Mutations in a minibinder against an Acidaminococcus nucleotidyltransferase domain-containing protein

The binder covers a patch made of a polar helix end, the largely hydrophobic loop that follows it, and a second, charged loop. This surface belongs to a nucleotidyltransferase domain-containing protein from Acidaminococcus, and the 83-residue minibinder meets it with helices 1 and 3.

Target sequence: MSIQLSENLLQELTRLGRQFNLDRIILFGSRARGTGTERSDVDIAVTGGDIDGFYWEVKENFPSLLLFDIVDLDAGITPELQQELEKDGVTIYEKAG

Starting binder: SLAERQKAEIMALYERALKAKMKVLSLKKKGMPNAEYEANIPLFYANTDQMLKIARGMGDEDYLALTEKAVNHVAREFSDILQ

This is the structural model for those sequences.
């Protein structure tokens, strides 16, 4: 499957997902739909674990100029976003058991 | 290449700006707007200004737009911390 996310970004997001014990990271938005560019924001929805720690680590220390839009699924989401995730969302990290 | 070195330089400046921002936030949360707090404010802007200067000189309009978006975003966050 080809998503608009570099291998380096995927590896770093996976590393952080494990570090903060996240259950899942879902890519959505233009990069998940294939309508983005190399400069598009990275839209991800996350659930489980230490989401606040993950959020701050990405915002403060992630080695990228790209802007990350991080949605906390555990805090609740709009019906519009839920439909987008169901339609276009691509799970890029899921905790192994 | 020259472009790869310039991008690496911009990333290094960005990391320093983020560290300055975090130091200011940390000292504000402790109620310690001391000399270190005060010194990190111009340090933040010096790094973001240099990022833009380098990006403007690269001739890569897409990378400049990316850099401007990142600088504008983090500068807004910094302004919120200072209030």
């Amino acid at each position: 499957m080809s998503i608009q996310l570099s291998e380096n970004l995927l590896q770093e997001l996976t590393r952080l997902g494990r570090q903060f014990n996240l259950d899942r990271i879902i890519l959505f938005g233009s990069r998940a739909r294939g309508t983005g560019t190399e400069r598009s924001d990275v839209d991800i929805a996350v659930t489980g674990g230490d989401i606040d720690g993950f959020y701050w680590e990405v915002k403060e220390n992630f080695p990228s100029l790209l802007l990350f839009d991080i949605v906390d699924l555990d805090a609740g989401i709009t019906p519009e976003l839920q439909q987008e995730l169901e339609k276009d969302g691509v799970t890029i990290y899921e905790k192994a058991g | 290449s020259l472009a790869e070195r310039q991008k690496a330089e911009i990333m290094a400046l960005y990391e320093r700006a983020l560290k300055a921002k975090m130091k200011v936030l940390s000292l504000k949360k402790k109620g310690m707007p001391n000399a270190e707090y005060e010194a990190n404010i111009p340090l933040f802007y010096a790094n973001t200004d240099q990022m833009l200067k380098i990006a403007r000189g690269m001739g890569d309009e897409d990378y400049l737009a990316l850099t401007e978006k990142a600088v504008n975003h983090v500068a807004r966050e910094f302004s919120d911390i200072l209030q």

All structures and effects on binding here are computed, not measured. Each variant is made from the running best and compared with it. Target residues are labelled as such; all others are the binder's.

1. Leu18→Val shortens a helix 1 residue that only grazes target Lys59 and Glu60. Predicted affinity is essentially unchanged, and the starting design stays. Valine rests against target Glu60, apparently offering this polar spot no more than leucine does.

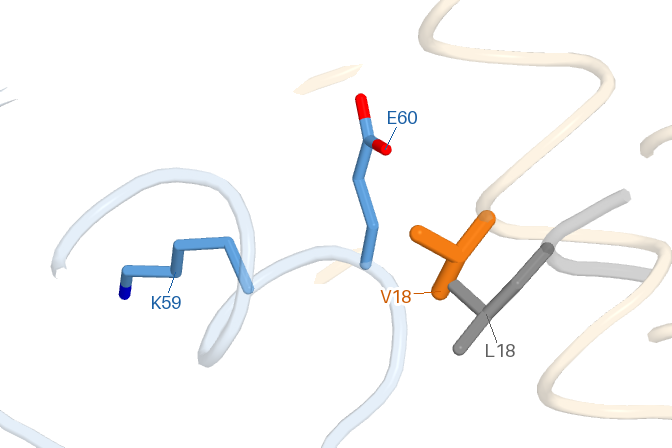
Leu18→Val beside target Lys59 and Glu60, with the old side chain gray, the new one orange and target residues blue. In every panel, a dashed line is a polar contact in that particular model; some don't hold up in repeat predictions, and the text doesn't count them.

2. Leu18→Lys puts a long, positive side chain at the same lightly engaged position. Predicted affinity increases greatly, making this the running best. Lys18 lies against target Glu60 and hydrogen-bonds to its backbone, while Ile10 gains contact with target Leu65. Helix ends often expose carbonyls, so a hydrogen-bond donor probably suits this site.

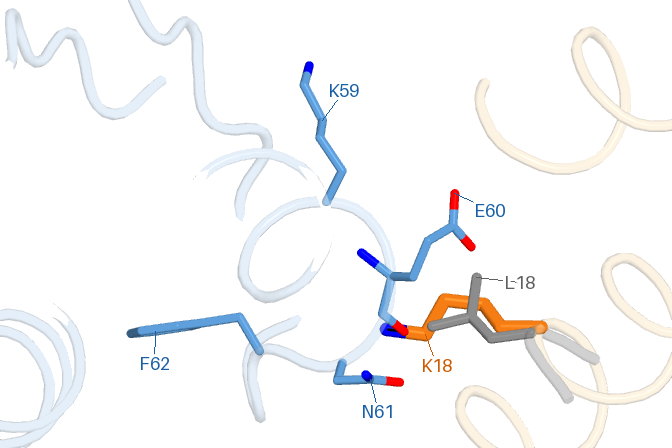
Leu18→Lys with target Lys59, Glu60, Asn61 and Phe62.

3. Lys69→Trp replaces a helix 3 lysine that forms a salt bridge with target Asp41 and touches target Leu67. The variant scores far below the running best and cannot be placed reliably on the target. Lost charge and added bulk are both plausible causes.

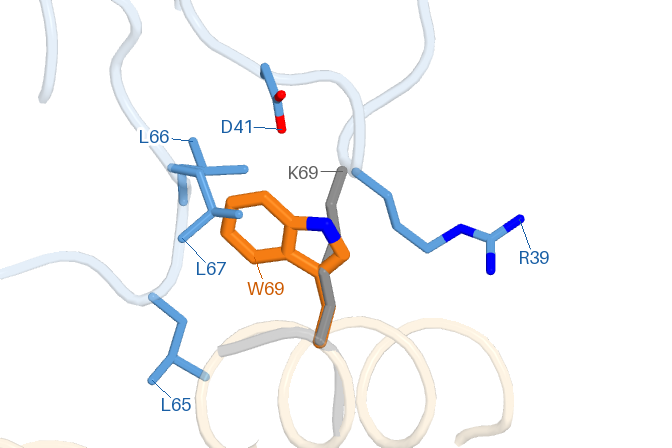
Lys69→Trp laid onto the earlier design's pose, near target Arg39, Asp41 and Leu67.

4. Tyr14→Trp/Lys69→Gln enlarges a ring lying on target Leu65 and neutralizes the partner of target Asp41. Together they are expected to hurt binding. Trp14 still meets target Leu65, but Ile10 no longer does, and Gln69 hydrogen-bonds to the backbone of target Arg39. That bond may be a poor substitute for the salt bridge, though either mutation could be responsible.

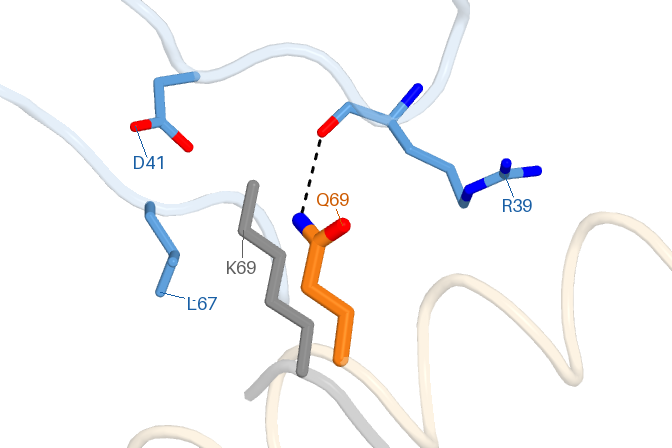
Lys69→Gln with target Arg39, Asp41 and Leu67.

5. Ile10→Phe/Lys21→Gly/Ala70→Val enlarges two residues touching target Leu65 and removes the salt bridge from Lys21 to target Glu60. Predicted affinity decreases sharply, and no dependable binding mode emerges. Crowding around the leucine, the missing charge or a helix loosened by glycine could each contribute.

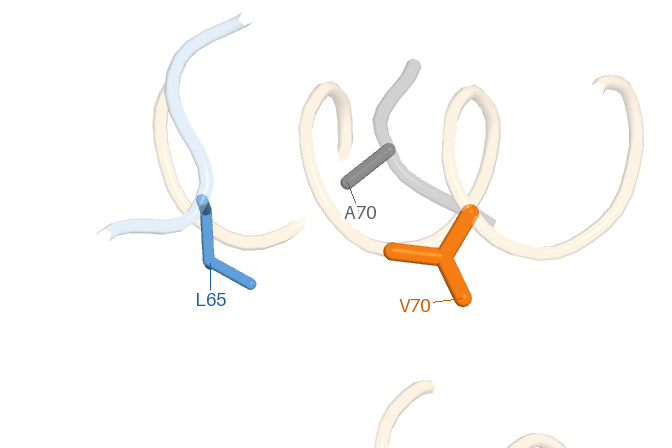
Ala70→Val beside target Leu65, superimposed on the earlier design's pose.

6. Lys21→Tyr/Met22→His/Asp62→Tyr changes two neighbours of target Glu60, one salt-bridged and one packed against it, plus an aspartate that brushes target Arg39. The set is predicted to impair binding severely. The binder's placement becomes uncertain, perhaps because rigid rings suit these charged edges poorly.

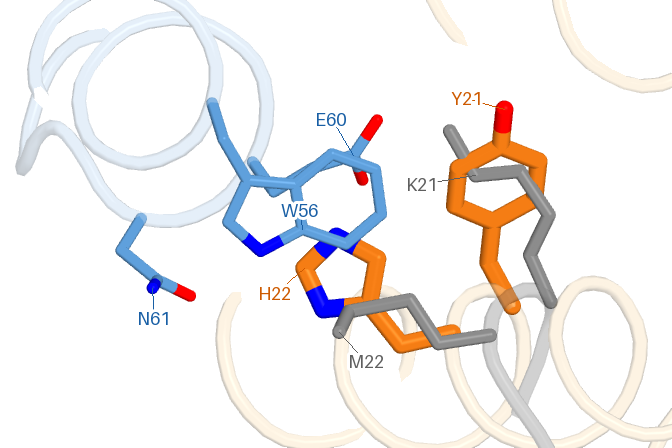
Met22→His and Lys21→Tyr laid onto the earlier design's pose, near target Trp56, Glu60 and Asn61.

7. Lys18→Val/Tyr63→Trp alters the donor to the backbone of target Glu60 and a ring contacting target Leu65. This scores far below the running best, with no trustworthy arrangement of the complex. Variants 1 and 2 suggest that losing the lysine is costly enough by itself, leaving the tryptophan's effect unknown.

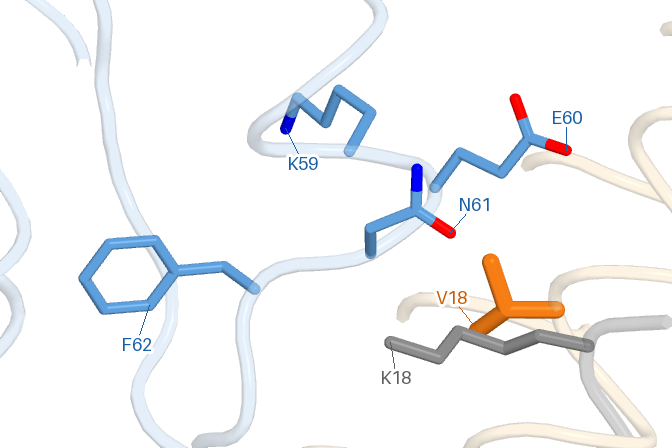
Lys18→Val with target residues Lys59 through Phe62.

8. Tyr14→Ser swaps the ring on target Leu65 for a small polar group. Predicted affinity decreases steeply, and the model no longer settles on a clear pose. The likely reason is that serine leaves the target leucine poorly covered.

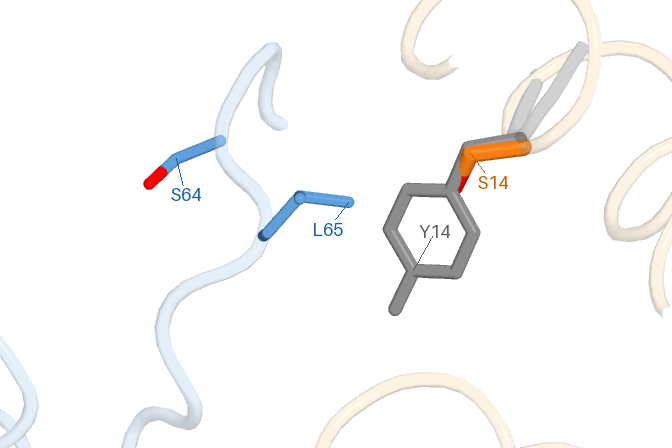
Tyr14→Ser next to target Ser64 and Leu65.

9. Tyr14→Leu/Pro33→Glu replaces that same ring and a loop proline with no steady target contact. The pair is expected to hurt binding badly. Leu14 hardly reaches target Ser64 and Leu65, and the Lys18 backbone bond moves from target Glu60 to target Lys59. Thinner packing may matter, as may losing the proline's stiffness.

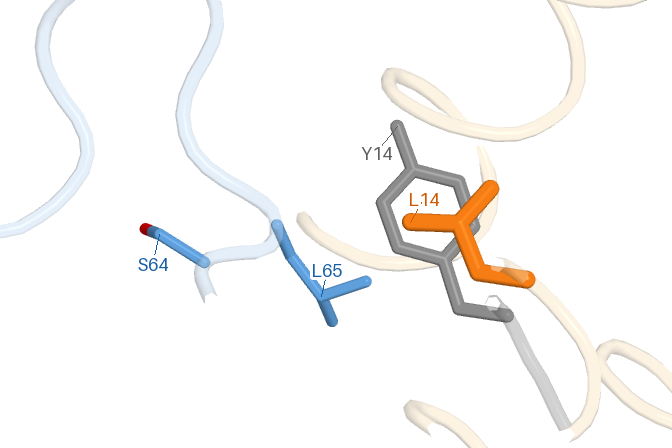
Tyr14→Leu next to target Ser64 and Leu65.

10. Glu15→Leu/Lys18→Arg/Lys69→Ser changes a glutamate without a steady partner and the lysines engaging target Glu60 and Asp41. The variant scores below the running best. Leu15 meets target Asn61, and Arg18 hydrogen-bonds to the backbones of target Val58, Lys59 and Phe62. However, positions 21 and 69 both lose their salt bridges, which probably outweighs those gains.

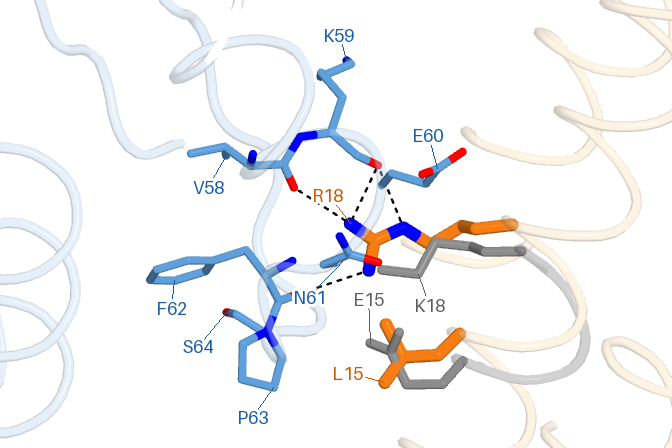
Lys18→Arg and Glu15→Leu along target residues Val58 through Ser64.

11. Glu15→Leu/Leu66→Val/Lys69→Arg repeats the mutation at 15, trims a leucine touching target Arg39, Leu65 and Leu66, and keeps a positive charge opposite target Asp41. Predicted affinity increases, and all three are carried forward. Leu15 contacts target Asn61, while Val66 and Arg69 retain their predecessors' partners. Asp62 now touches target Glu38 and forms a salt bridge with target Arg39, and Lys18 shifts its backbone bond to target Lys59. The broader interface may explain the gain, but no single mutation can be credited.

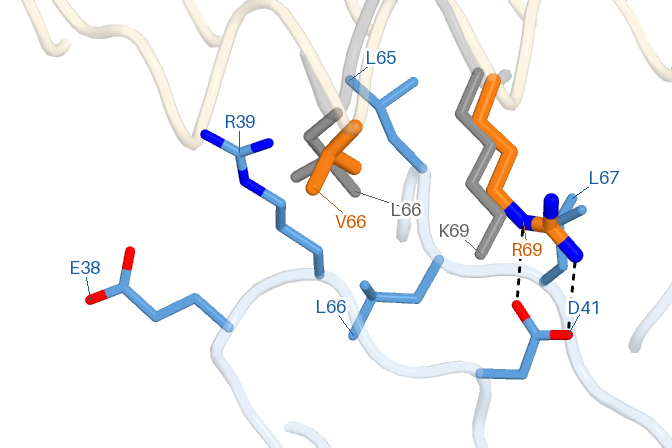
Leu66→Val and Lys69→Arg with target Arg39, Asp41, Leu65, Leu66 and Leu67.

12. Met11→Ile/Arg69→Lys replaces a methionine lying across target Pro63, Ser64 and Leu65 and restores lysine opposite target Asp41. This is predicted to improve binding and becomes the running best. Ile11 touches target Pro63 and Leu65, and Lys69 keeps the salt bridge. No contact is added, so the contacts alone do not explain the gain.

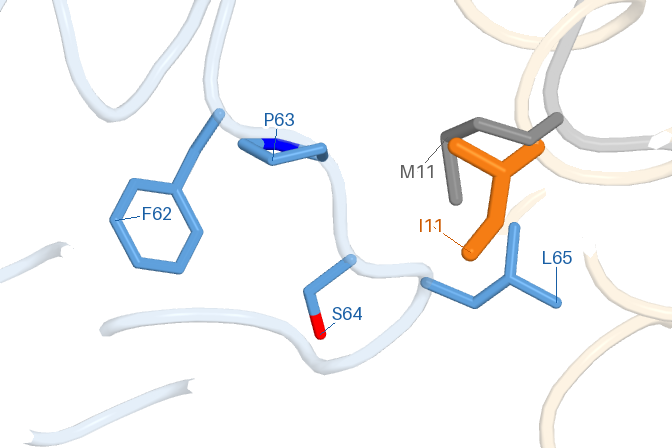
Met11→Ile with target Phe62, Pro63, Ser64 and Leu65.

13. Tyr14→Leu/Lys53→Ser changes the ring on target Leu65 and a helix 2 lysine lacking steady target contact. The variant scores about level with the running best, which stays. Here Leu14 does sit against target Leu65, although Asp62 loses touch with target Glu38. Leucine can apparently serve in this setting; the contrast with variant 9 could reflect the accompanying mutation or the changed background.

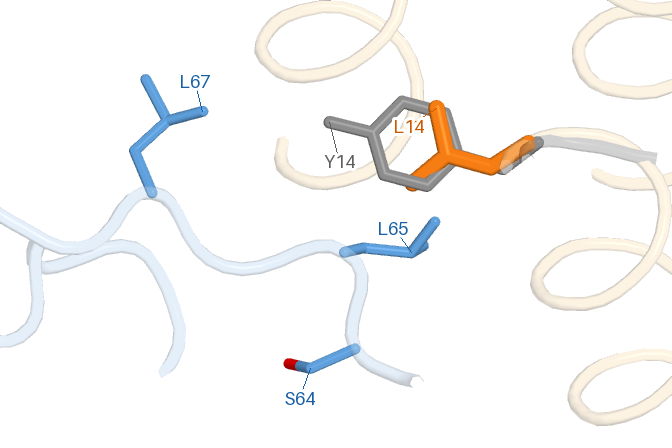
Tyr14→Leu beside target Ser64 and Leu65.

14. Glu61→Ala/Ala65→Ser/His73→Glu alters three helix 3 residues: the first skims target Arg39, the second rests on it, and the third lies against target Leu67. Predicted affinity decreases. Ala61 has no steady contact, Ser65 scarcely reaches the arginine, and Asp62 leaves target Glu38. Glu73 still touches target Leu67, and Glu77 gains a salt bridge with target Lys59. Looser packing, or a charge beside the leucine, may outweigh that bridge.

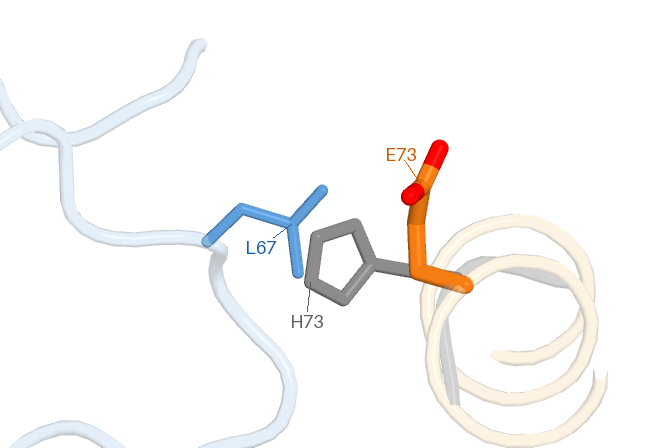
His73→Glu beside target Leu67.

15. Ile11→His/Val66→Arg introduces polar side chains at two positions flanking target Leu65, with Val66 also touching target Arg39 and Leu66. The result scores far below the running best, and its docking is unresolved. Both sites probably prefer hydrophobic groups, and Arg66 may also repel target Arg39.

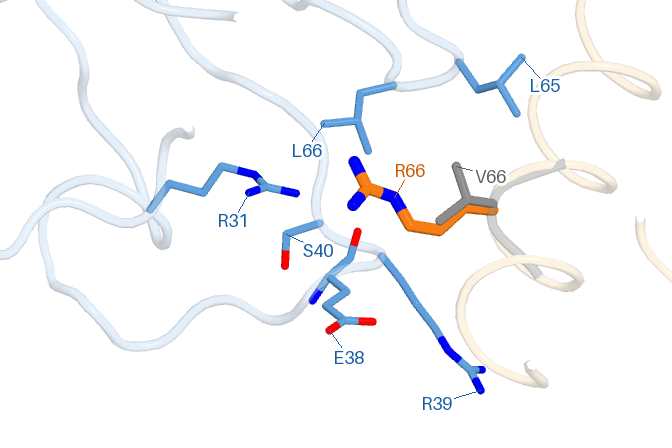
Val66→Arg superimposed on the earlier design's pose, near target Glu38, Arg39, Leu65 and Leu66.

16. Asp62→Tyr removes a carboxylate that pairs with target Arg39 but also sits near the like-charged target Glu38. The mutation is expected to hurt binding. Tyrosine merely leans on the arginine, suggesting that the salt bridge is worth more than relief from the nearby repulsion.

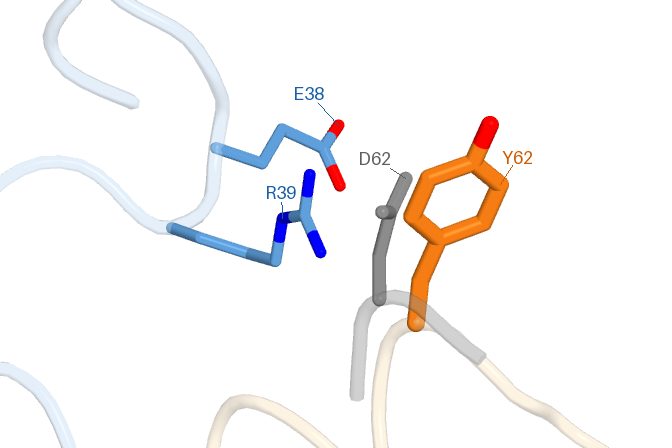
Asp62→Tyr with target Glu38 and Arg39.

17. Lys18→Ala/Met51→Ile/Lys69→Arg changes the donor to the backbone of target Lys59, a helix 2 residue just reaching target Leu65, and the partner of target Asp41. Predicted affinity decreases greatly, leaving no reliable pose. Since Arg69 is tolerated in variant 11, losing Lys18 is the likelier cause, though Ile51 could also disturb the binder's packing.

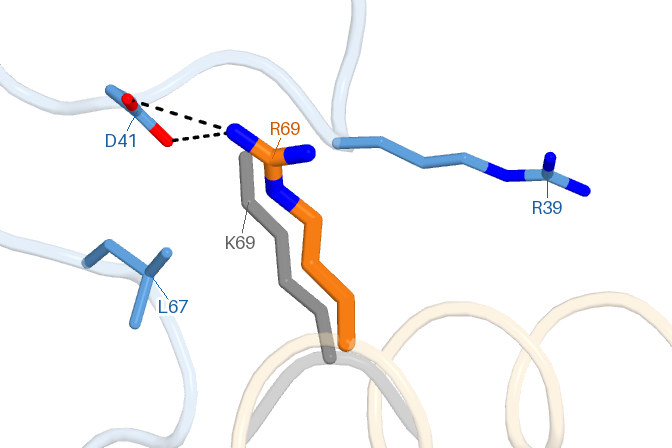
Lys69→Arg with target Arg39, Asp41 and Leu67.

18. Leu15→Arg/Lys69→Leu adds charge where leucine meets target Asn61 and removes it opposite target Asp41. These are predicted to impair binding heavily. Arg15 hydrogen-bonds to the backbone of target Asn61, but Leu69 only grazes target Arg39. Lys18 regains its bond to target Glu60, while Lys21 and Met22 lose that residue and Asp62 loses target Glu38. The two missing salt bridges probably account for part of the drop.

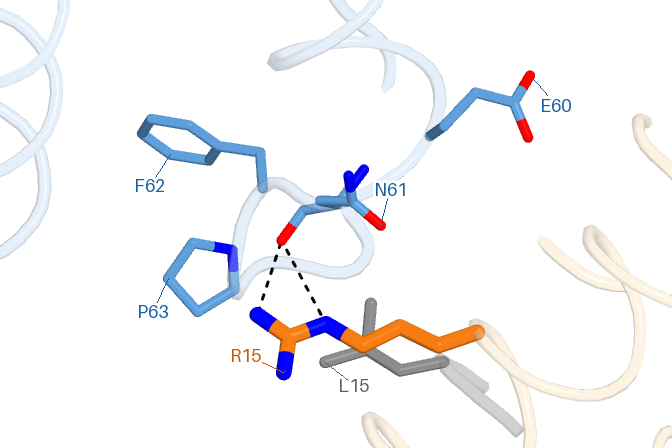
Leu15→Arg with target Glu60, Asn61, Phe62 and Pro63.

19. Ile11→Val/Leu15→Ile shortens the residue on target Pro63 and Leu65 and moves the branch point of the one on target Asn61. The variant scores below the running best. Val11 keeps both partners, whereas Ile15 nearly loses the asparagine, so reduced reach at either position may be responsible.

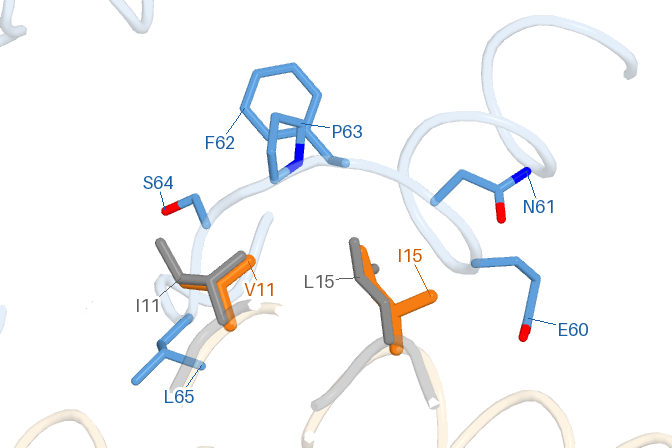
Ile11→Val and Leu15→Ile along target residues Glu60 through Leu65.

The overall best is variant 12, which carries Met11→Ile/Glu15→Leu/Leu18→Lys/Leu66→Val relative to the start. It scores far above the starting design, and its interface is confidently predicted.

Final binder: SLAERQKAEIIALYLRAKKAKMKVLSLKKKGMPNAEYEANIPLFYANTDQMLKIARGMGDEDYLAVTEKAVNHVAREFSDILQ

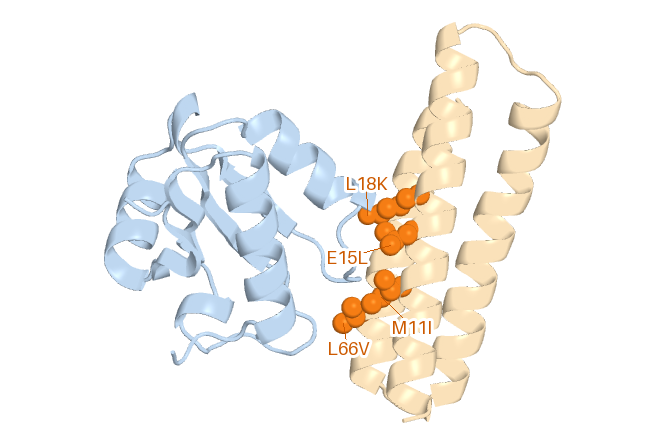
The final complex, with the target pale blue, the binder pale orange and side chains that differ from the start as orange spheres.

The predictions favor a hydrophobic socket around target Leu65, built from Ile10, Ile11 and Tyr14 on helix 1 and Tyr63, Val66, Thr67 and Ala70 on helix 3. Position 14 appears to need a sizeable nonpolar surface, with leucine matching tyrosine in only one setting. Leu15 on target Asn61, Ala65 on target Arg39 and His73 on target Leu67 extend the packing.

Around that core, they favor well-placed charges. The clearest gain is Lys18, donating a hydrogen bond to the backbone at the target's helix end. A positive residue at 69 pairs with target Asp41, Asp62 pairs with target Arg39, and Lys21 pairs with target Glu60, which Met22 also touches.

Single mutations argue against serine at 14, tyrosine at 62 and tryptophan at 69. Combined mutations suggest, less firmly, avoiding other neutral residues at 69, polar groups or extra bulk in the socket, and shorter reach at 11 and 15. Extra hydrogen bonds are not expected to help when they come at the cost of the existing salt bridges.